# Side-chain replacements in a minibinder against a TIM barrel protein

The target is a xylose isomerase-like TIM barrel domain-containing protein from a Candidatus Rokubacteria bacterium.

Target sequence: MGAKNVLVTSAEPEESRTLERFGELCDRAAGYGLQVCLEFAIYTGVRTLAHAADVVARSKRSNASVLIDALHWSRSGGIPAHVKEVDPSLLRYVQICDAGPDMPGPTDTPALIREARTGRLLPGEGVLPLAELVGLLPPTVPLAIEAPCRATAELPAAERAKRAYRALTALLEKS

Starting binder: RDDRTFSLTLRWKSEKLPGGREVSVVFPREPFPAEDFDDAEDSPPFRRFLERARELRRENPDFEPGALAVDI

Co-folded model of the target and the binder:
């Protein structure tokens, strides 16, 4: 079993404090054999893929990486071309879901959070360029499907998991 | 001491796609408040997180240890 992940968001508006606190967290986590993945979202202190990649690179910690969540990536204006610009060694944990074309406004934080918590779609049910995203990742990077969906919330966890897995495999087999 | 809240993700066990890539399913995060585990000297509560991860694997073989989520 490999190292476990710590998933990090920053509400800190000042970049120098985010970098400092992120590095300190990485150092403490390293003592426990933990990897630290920096998550970005348009409504947090680290807003975009490029910003997260810059923080991780500047931290100079070997246990630091960028977490790409497909929804947060899309809602921060991300496109596949942006992923090509990131050092692939920084991409170690990726969360997959899909979403419709109707994006909340970038400053409508309550709507953005509501979508992220209850309004995600299974892979293939929306319009996110998921096959292209996955094709840009190193082949060894594991994928995690995080697609909380109100419509299926009452189903048993095992059934929800199986549906999510089948949706992603079907999508990637067609690409 | 630390006002940040922590969360634990639960993860359905990994499966392999054709070509060998691993895939798992992650469920919504659950609160993991540090005060419930009295781990002030180890903040964030990494030791308690690792212990909880081992407990979860024993309790529920279809789930894997999840991740600790931290807001800094």

All structures and binding outcomes here are computed, and none has been measured.

## Arg21Lys and Phe46Tyr

Problem: The template, meaning the best design so far, is initially the starting binder. How is a variant with Arg21Lys and Phe46Tyr predicted to fare against it?

Solution: It fares worse, so the template stays. Lys21, in a binder loop, still hydrogen-bonds to the target backbone around Pro138. Helical Phe46, however, lies against target Val6, Leu25, Arg28, Ala29, Tyr32 and Leu34, whereas Tyr46 only grazes Met1. Leaving that largely nonpolar patch is the likelier cost, though neither replacement is tested alone.

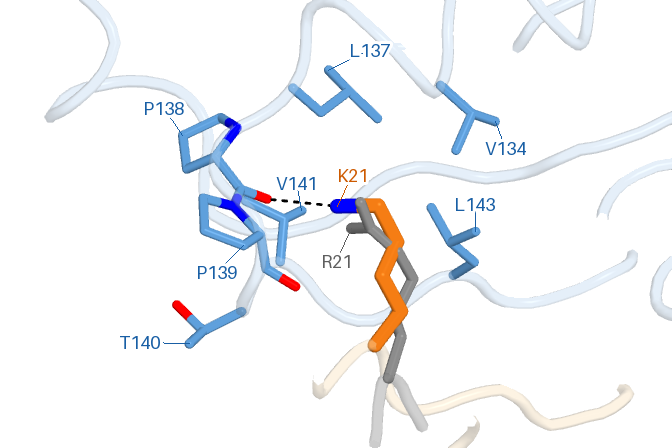
Arg21Lys near target Pro138, Pro139 and Val141, with the old side chain gray, the new one orange and target residues blue. The close-ups each come from a single predicted structure, whose polar contacts are dashed; some don't hold up in repeat predictions, and the text doesn't count them.

## Glu15Lys and Ala67Glu

Problem: Are Glu15Lys and Ala67Glu predicted to make a better binder?

Solution: Yes, and this variant becomes the template. Binder loop residue 15 touches target Tyr165 either way. On the binder's fourth strand, Glu67 keeps alanine's contacts with target Asn5 and Leu7 and reaches far enough to hydrogen-bond to Tyr93. That bond plausibly helps, but Lys15 may contribute too.

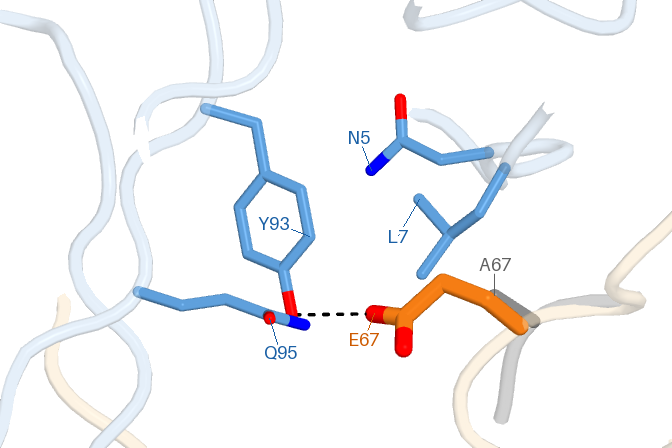
Ala67Glu beside target Asn5, Leu7, Tyr93 and Gln95.

## Arg11Met, Glu64Ile and Val70Trp

Problem: Are Arg11Met, Glu64Ile and Val70Trp a good idea or a bad idea for binding?

Solution: A bad idea; predicted binding drops. Met11, on the binder's first strand, cannot make arginine's hydrogen bond to target Tyr93, and binder Arg29 loses its salt bridge to target Glu39. On the fourth strand, residue 64 remains peripheral, while Trp70 merely preserves valine's contacts with target Leu7, Thr9 and Leu25. The lost polar contacts may explain the decline.

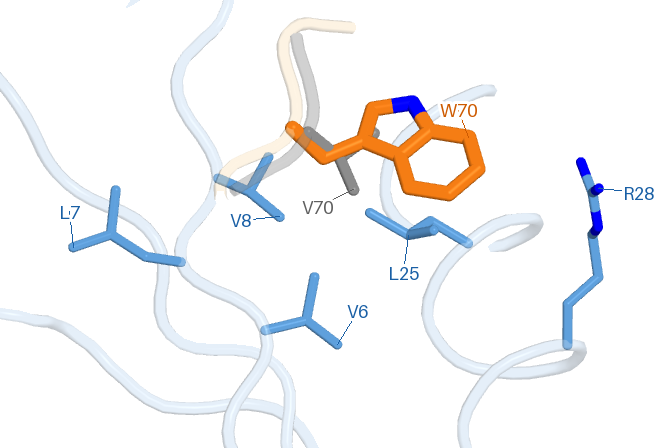
Val70Trp near target Val6, Leu7 and Leu25.

## Val23Ala and Glu67Pro

Problem: Suppose the budget covers only variants predicted to improve binding. Does Val23Ala with Glu67Pro qualify?

Solution: It does not; predicted binding goes down. Val23, on the binder's second strand, nestles among target Leu143, Ile145, Tyr165 and Leu168, and alanine appears too short to fill that hydrophobic space. Pro67 stays against target Tyr93 but loses the hydrogen bond. Either change could be responsible.

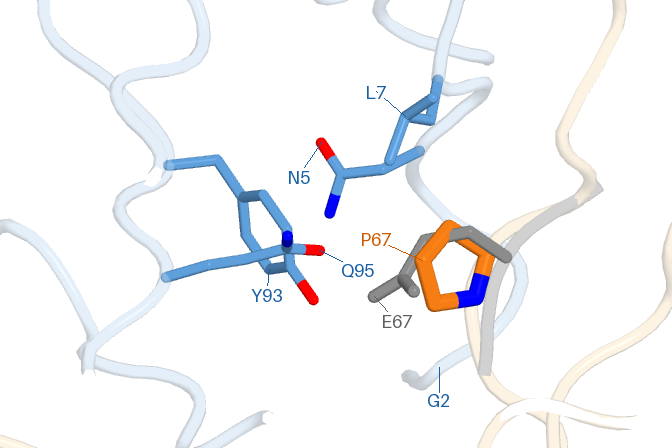
Glu67Pro beside target Asn5, Leu7 and Tyr93.

## Arg21Ala, Glu22Met and Glu67Gln

Problem: How does a variant with Arg21Ala, Glu22Met and Glu67Gln compare with the template?

Solution: It is predicted to fare far worse, with no reliable bound arrangement. In the template, Arg21 hydrogen-bonds to the backbone of target Pro138 and Val141, Glu22 pairs its backbone with target Leu143, and Glu67 bonds to target Tyr93. Alanine cannot supply arginine's side-chain bonds, but the individual effects remain unknown.

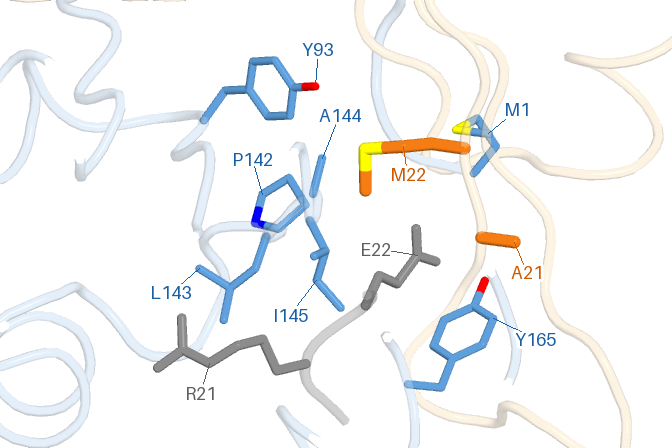
Glu22Met and Arg21Ala, laid onto the template's pose, near target Pro142, Leu143 and Tyr165.

## Val26Glu and Ala53Leu

Problem: Do Val26Glu and Ala53Leu improve predicted binding?

Solution: No, they make it far worse. On the binder's second strand, Glu26 keeps the backbone bond to target Ile145 but gives up valine's contact with Glu146. It hydrogen-bonds to target Tyr93, while binder Glu67 switches from Tyr93 to Asn5. Helical Leu53 finds no lasting partner. An extra carboxylate near target Glu146 and binder Glu67 may be unfavorable.

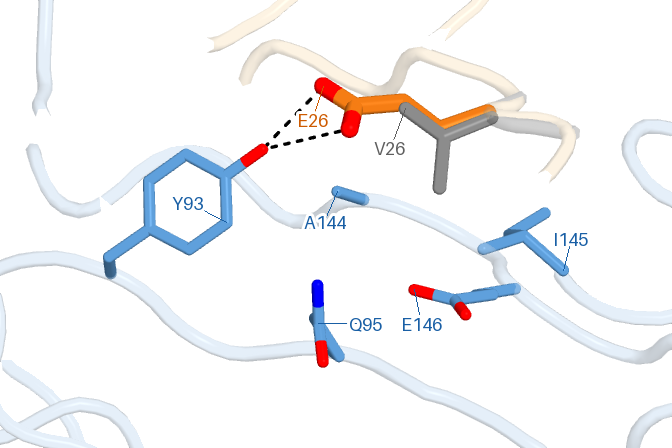
Val26Glu beside target Tyr93, Ala144, Ile145 and Glu146.

## Glu22Tyr, Ser24Leu and Glu67Val

Problem: What about Glu22Tyr, Ser24Leu and Glu67Val: good or bad for binding?

Solution: Bad; predicted binding drops sharply, and the binder cannot be placed with confidence. In the template, Glu22 and Ser24 pair through their backbones with the target strand carrying Leu143 and Ile145. Bulkier side chains might disturb that pairing, and Val67 cannot hydrogen-bond to target Tyr93, but no dependable structure confirms either explanation.

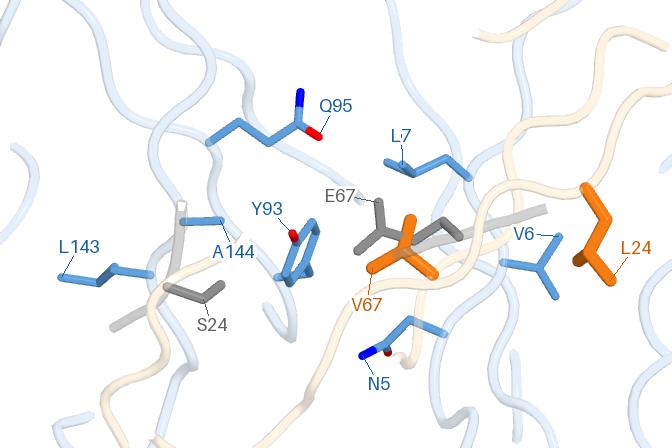
Glu67Val and Ser24Leu near target Leu7, Tyr93, Leu143 and Ala144.

## Pro28Asp, Asn60Asp and Ala69Ser

Problem: If only predicted improvements are funded, does Pro28Asp with Asn60Asp and Ala69Ser qualify?

Solution: It qualifies; predicted binding goes up, and this becomes the template. In a binder loop, Pro28 only brushes target Pro148, whereas Asp28 forms a salt bridge with Arg160. Loop residue Asp60 just reaches target Lys162, and strand residue Ser69 sits more closely against Leu7. Binder Arg29 trades target Glu39 for Glu146. Charge pairing probably helps, even though binder Arg52 now approaches the like-charged Arg160, but no replacement can take sole credit.

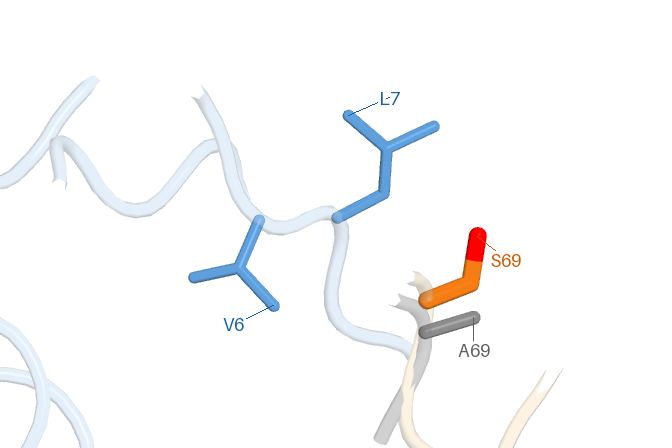
Ala69Ser beside target Val6 and Leu7.

## Thr9Glu and Glu67Thr

Problem: How does the variant with Thr9Glu and Glu67Thr fare?

Solution: It is predicted to fare worse than the template. Glu9, on the binder's first strand, puts negative charge near target Glu146, which threonine hardly contacts. Thr67 removes a similar repulsion but forfeits the hydrogen bonds that Glu67 now makes to target Tyr93 and Gln95. The variant seems to relocate a repulsion while losing useful bonds.

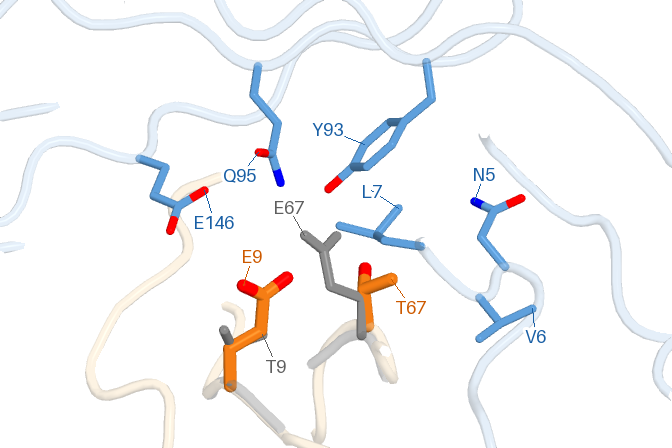
Glu67Thr and Thr9Glu near target Tyr93, Gln95 and Glu146.

## Asp38Phe, Glu67Thr and Val70Thr

Problem: Do Asp38Phe, Glu67Thr and Val70Thr make a better binder?

Solution: No, the prediction is a worse one. On the binder's first helix, Phe38 exchanges a hydrogen bond to target Tyr32 for packing against Leu25, Arg28, Ala29 and Tyr32. Binder Phe37 loses much of that same patch, so little is probably gained. Thr67 bonds to target Tyr93 but not Gln95, and the more polar Thr70 keeps its backbone bonds but leaves target Leu25.

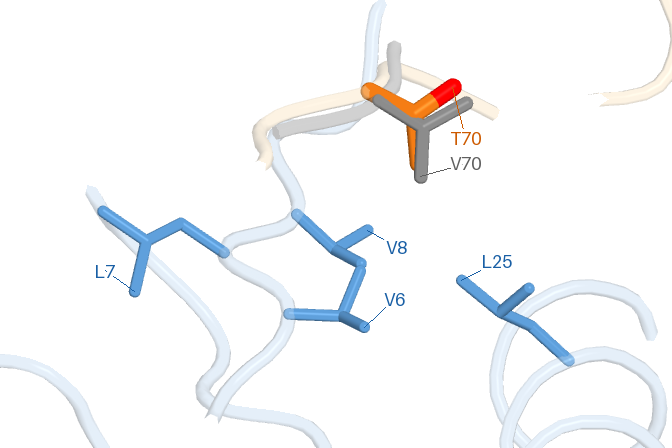
Val70Thr near target Val6, Leu7, Val8 and Leu25.

## Ser24Pro and Ala53Val

Problem: Is Ser24Pro with Ala53Val a good idea for binding?

Solution: It is a bad idea; predicted binding falls steeply. Proline lacks an amide hydrogen, and binder residue 24 loses its backbone bond to target Leu143 while keeping the one to Ile145. Neighboring Val23 and Val26 also lose packing. Since binder residue 53 stays off the interface, disrupted strand pairing is the likelier cause.

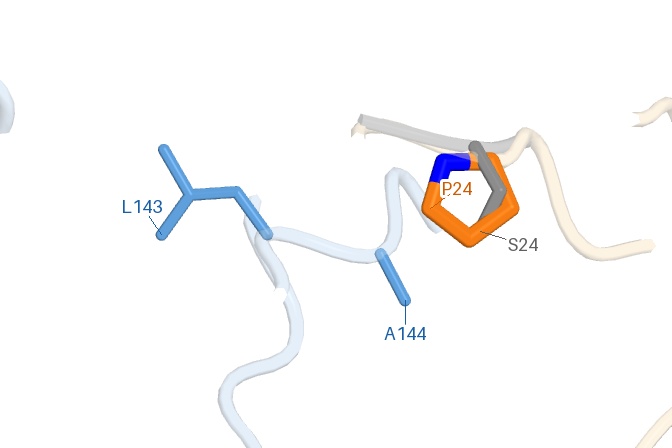
Ser24Pro beside target Leu143 and Ala144.

## Val25Ile and Asp28Tyr

Problem: Would Val25Ile with Asp28Tyr earn a place in a budget reserved for improvements?

Solution: It would not; predicted binding is far worse, with no trustworthy placement of the binder. In the template, strand residue Val25 fits among target Ile145, Ala161 and Ala164, where isoleucine may be too large. Uncharged Tyr28 cannot form the salt bridge to target Arg160. These possible costs cannot be separated.

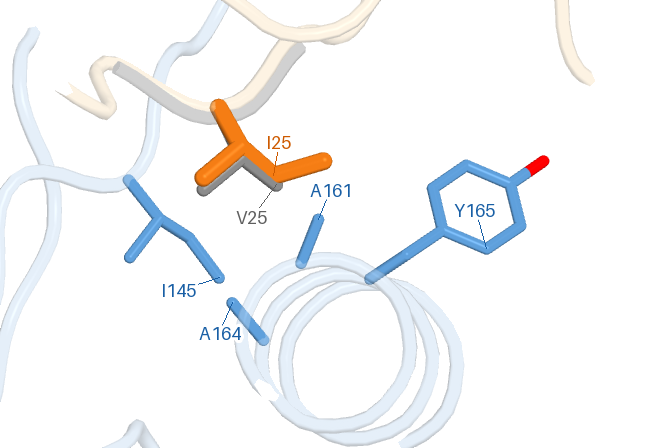
Val25Ile among target Ile145, Ala161, Ala164 and Tyr165.

## Asp38Lys and Ile72Ala

Problem: How do Asp38Lys and Ile72Ala leave the binder relative to the template?

Solution: It is predicted to fare far worse. The binder's terminal Ile72 rests against target Val8, Ser10, Arg21 and Phe22, whereas Ala72 retains only backbone bonding to Thr9. Lys38 loses the hydrogen bond to target Tyr32, and binder Asp28 loses its salt bridge. Removing a hydrophobic anchor plausibly accounts for part of the drop.

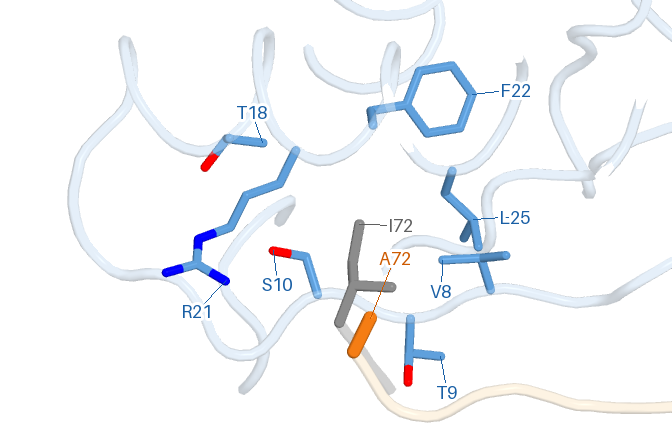
Ile72Ala near target Val8, Ser10, Arg21 and Phe22.

## Glu22Leu and Ser69Phe

Problem: Are Glu22Leu and Ser69Phe expected to give a better binder?

Solution: No, a worse one. Leu22 keeps the backbone bond to target Leu143, and Phe69, like serine, touches target Leu7, so the added hydrophobic bulk finds no new partners. Elsewhere, binder Arg29 loses its salt bridge to target Glu146, and Glu67 its bond to target Gln95. Any cost appears indirect.

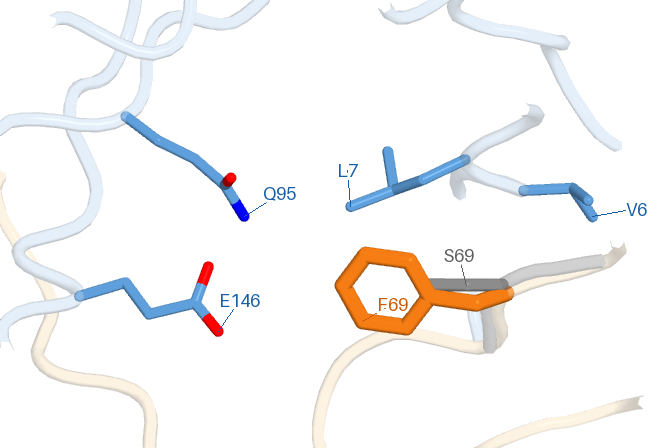
Ser69Phe near target Leu7, Gln95 and Glu146.

## Glu67Gln and Ser69Val

Problem: Are Glu67Gln and Ser69Val good or bad for binding?

Solution: Bad; predicted binding drops greatly. Gln67 keeps the hydrogen bonds to target Tyr93 and Gln95 and removes the repulsion with Glu146, while Val69 still touches Leu7. These local contacts do not explain the result. Farther away, binder Arg29 loses target Glu146, and binder Phe37 loses target Val6 and Leu25.

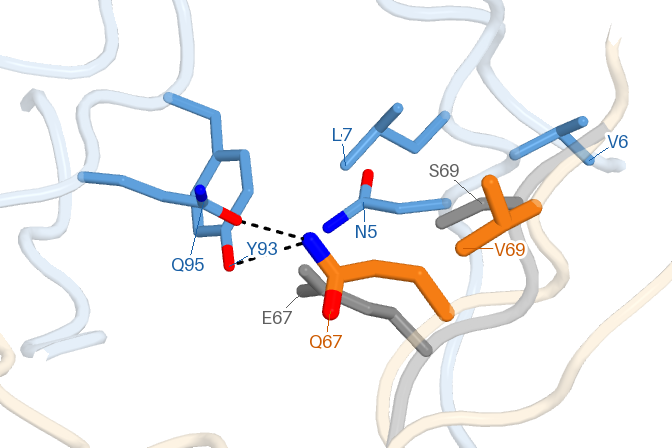
Glu67Gln and Ser69Val near target Leu7, Tyr93 and Gln95.

## Arg21Glu and Glu22Arg

Problem: With funds only for predicted improvements, does Arg21Glu with Glu22Arg qualify?

Solution: It does not; predicted binding falls a long way, and no credible bound structure emerges. Swapping these binder loop residues preserves net charge, but glutamate cannot donate arginine's hydrogen bonds to the backbone of target Pro138 and Val141. Arg22 might also disturb the pairing with target Leu143.

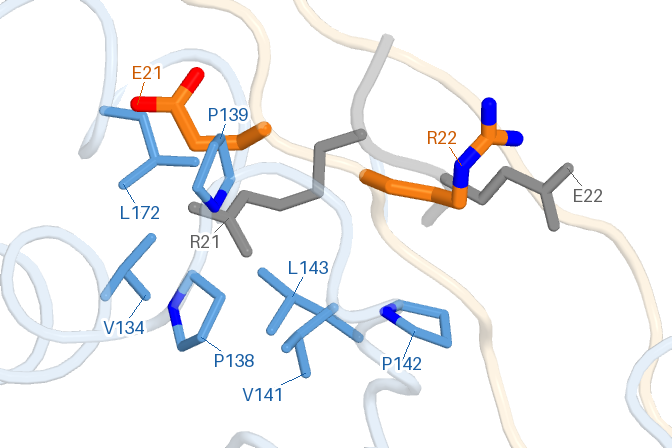
Arg21Glu and Glu22Arg, laid onto the template's pose, near target Pro138, Val141 and Leu143.

## The final design

The best design carries Glu15Lys, Pro28Asp, Asn60Asp, Ala67Glu and Ala69Ser. It is predicted to bind far better than the starting binder, through a confidently modelled interface.

Final binder: RDDRTFSLTLRWKSKKLPGGREVSVVFDREPFPAEDFDDAEDSPPFRRFLERARELRREDPDFEPGELSVDI

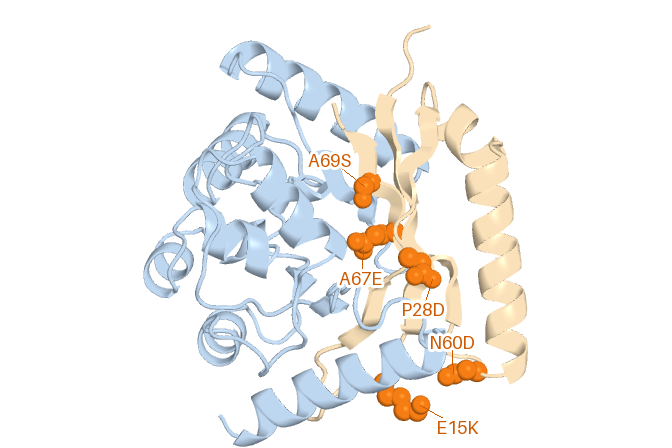
The final complex, with the target pale blue, the binder pale orange and side chains that differ from the start as orange spheres.

## What this target wants from a binder

The predictions favor backbone pairing along two target strands: binder residues 22, 24 and 26 with Leu143 and Ile145, and residues 68, 70 and 72 with Leu7 and Thr9. Nonpolar side chains support this pairing, with binder Val23 and Val25 around target Ile145, Val70 against Leu25, and Ile72 against Val8 and Phe22. An aromatic residue covers the target's Leu25 to Tyr32 patch, a role held by binder Phe46 at the start and Phe37 at the end.

Among polar contacts, the predictions favor binder Arg21 at the target's Pro138 loop, Asp28 opposite Arg160, Arg29 opposite Glu146, and Glu67 reaching Tyr93 and Gln95. They disfavor proline at binder position 24, shrinking 23 or 72, adding bulk at 22, 24, 25 or 69, and placing further acids near target Glu146. Every variant combines replacements, so these preferences are inferences about individual positions.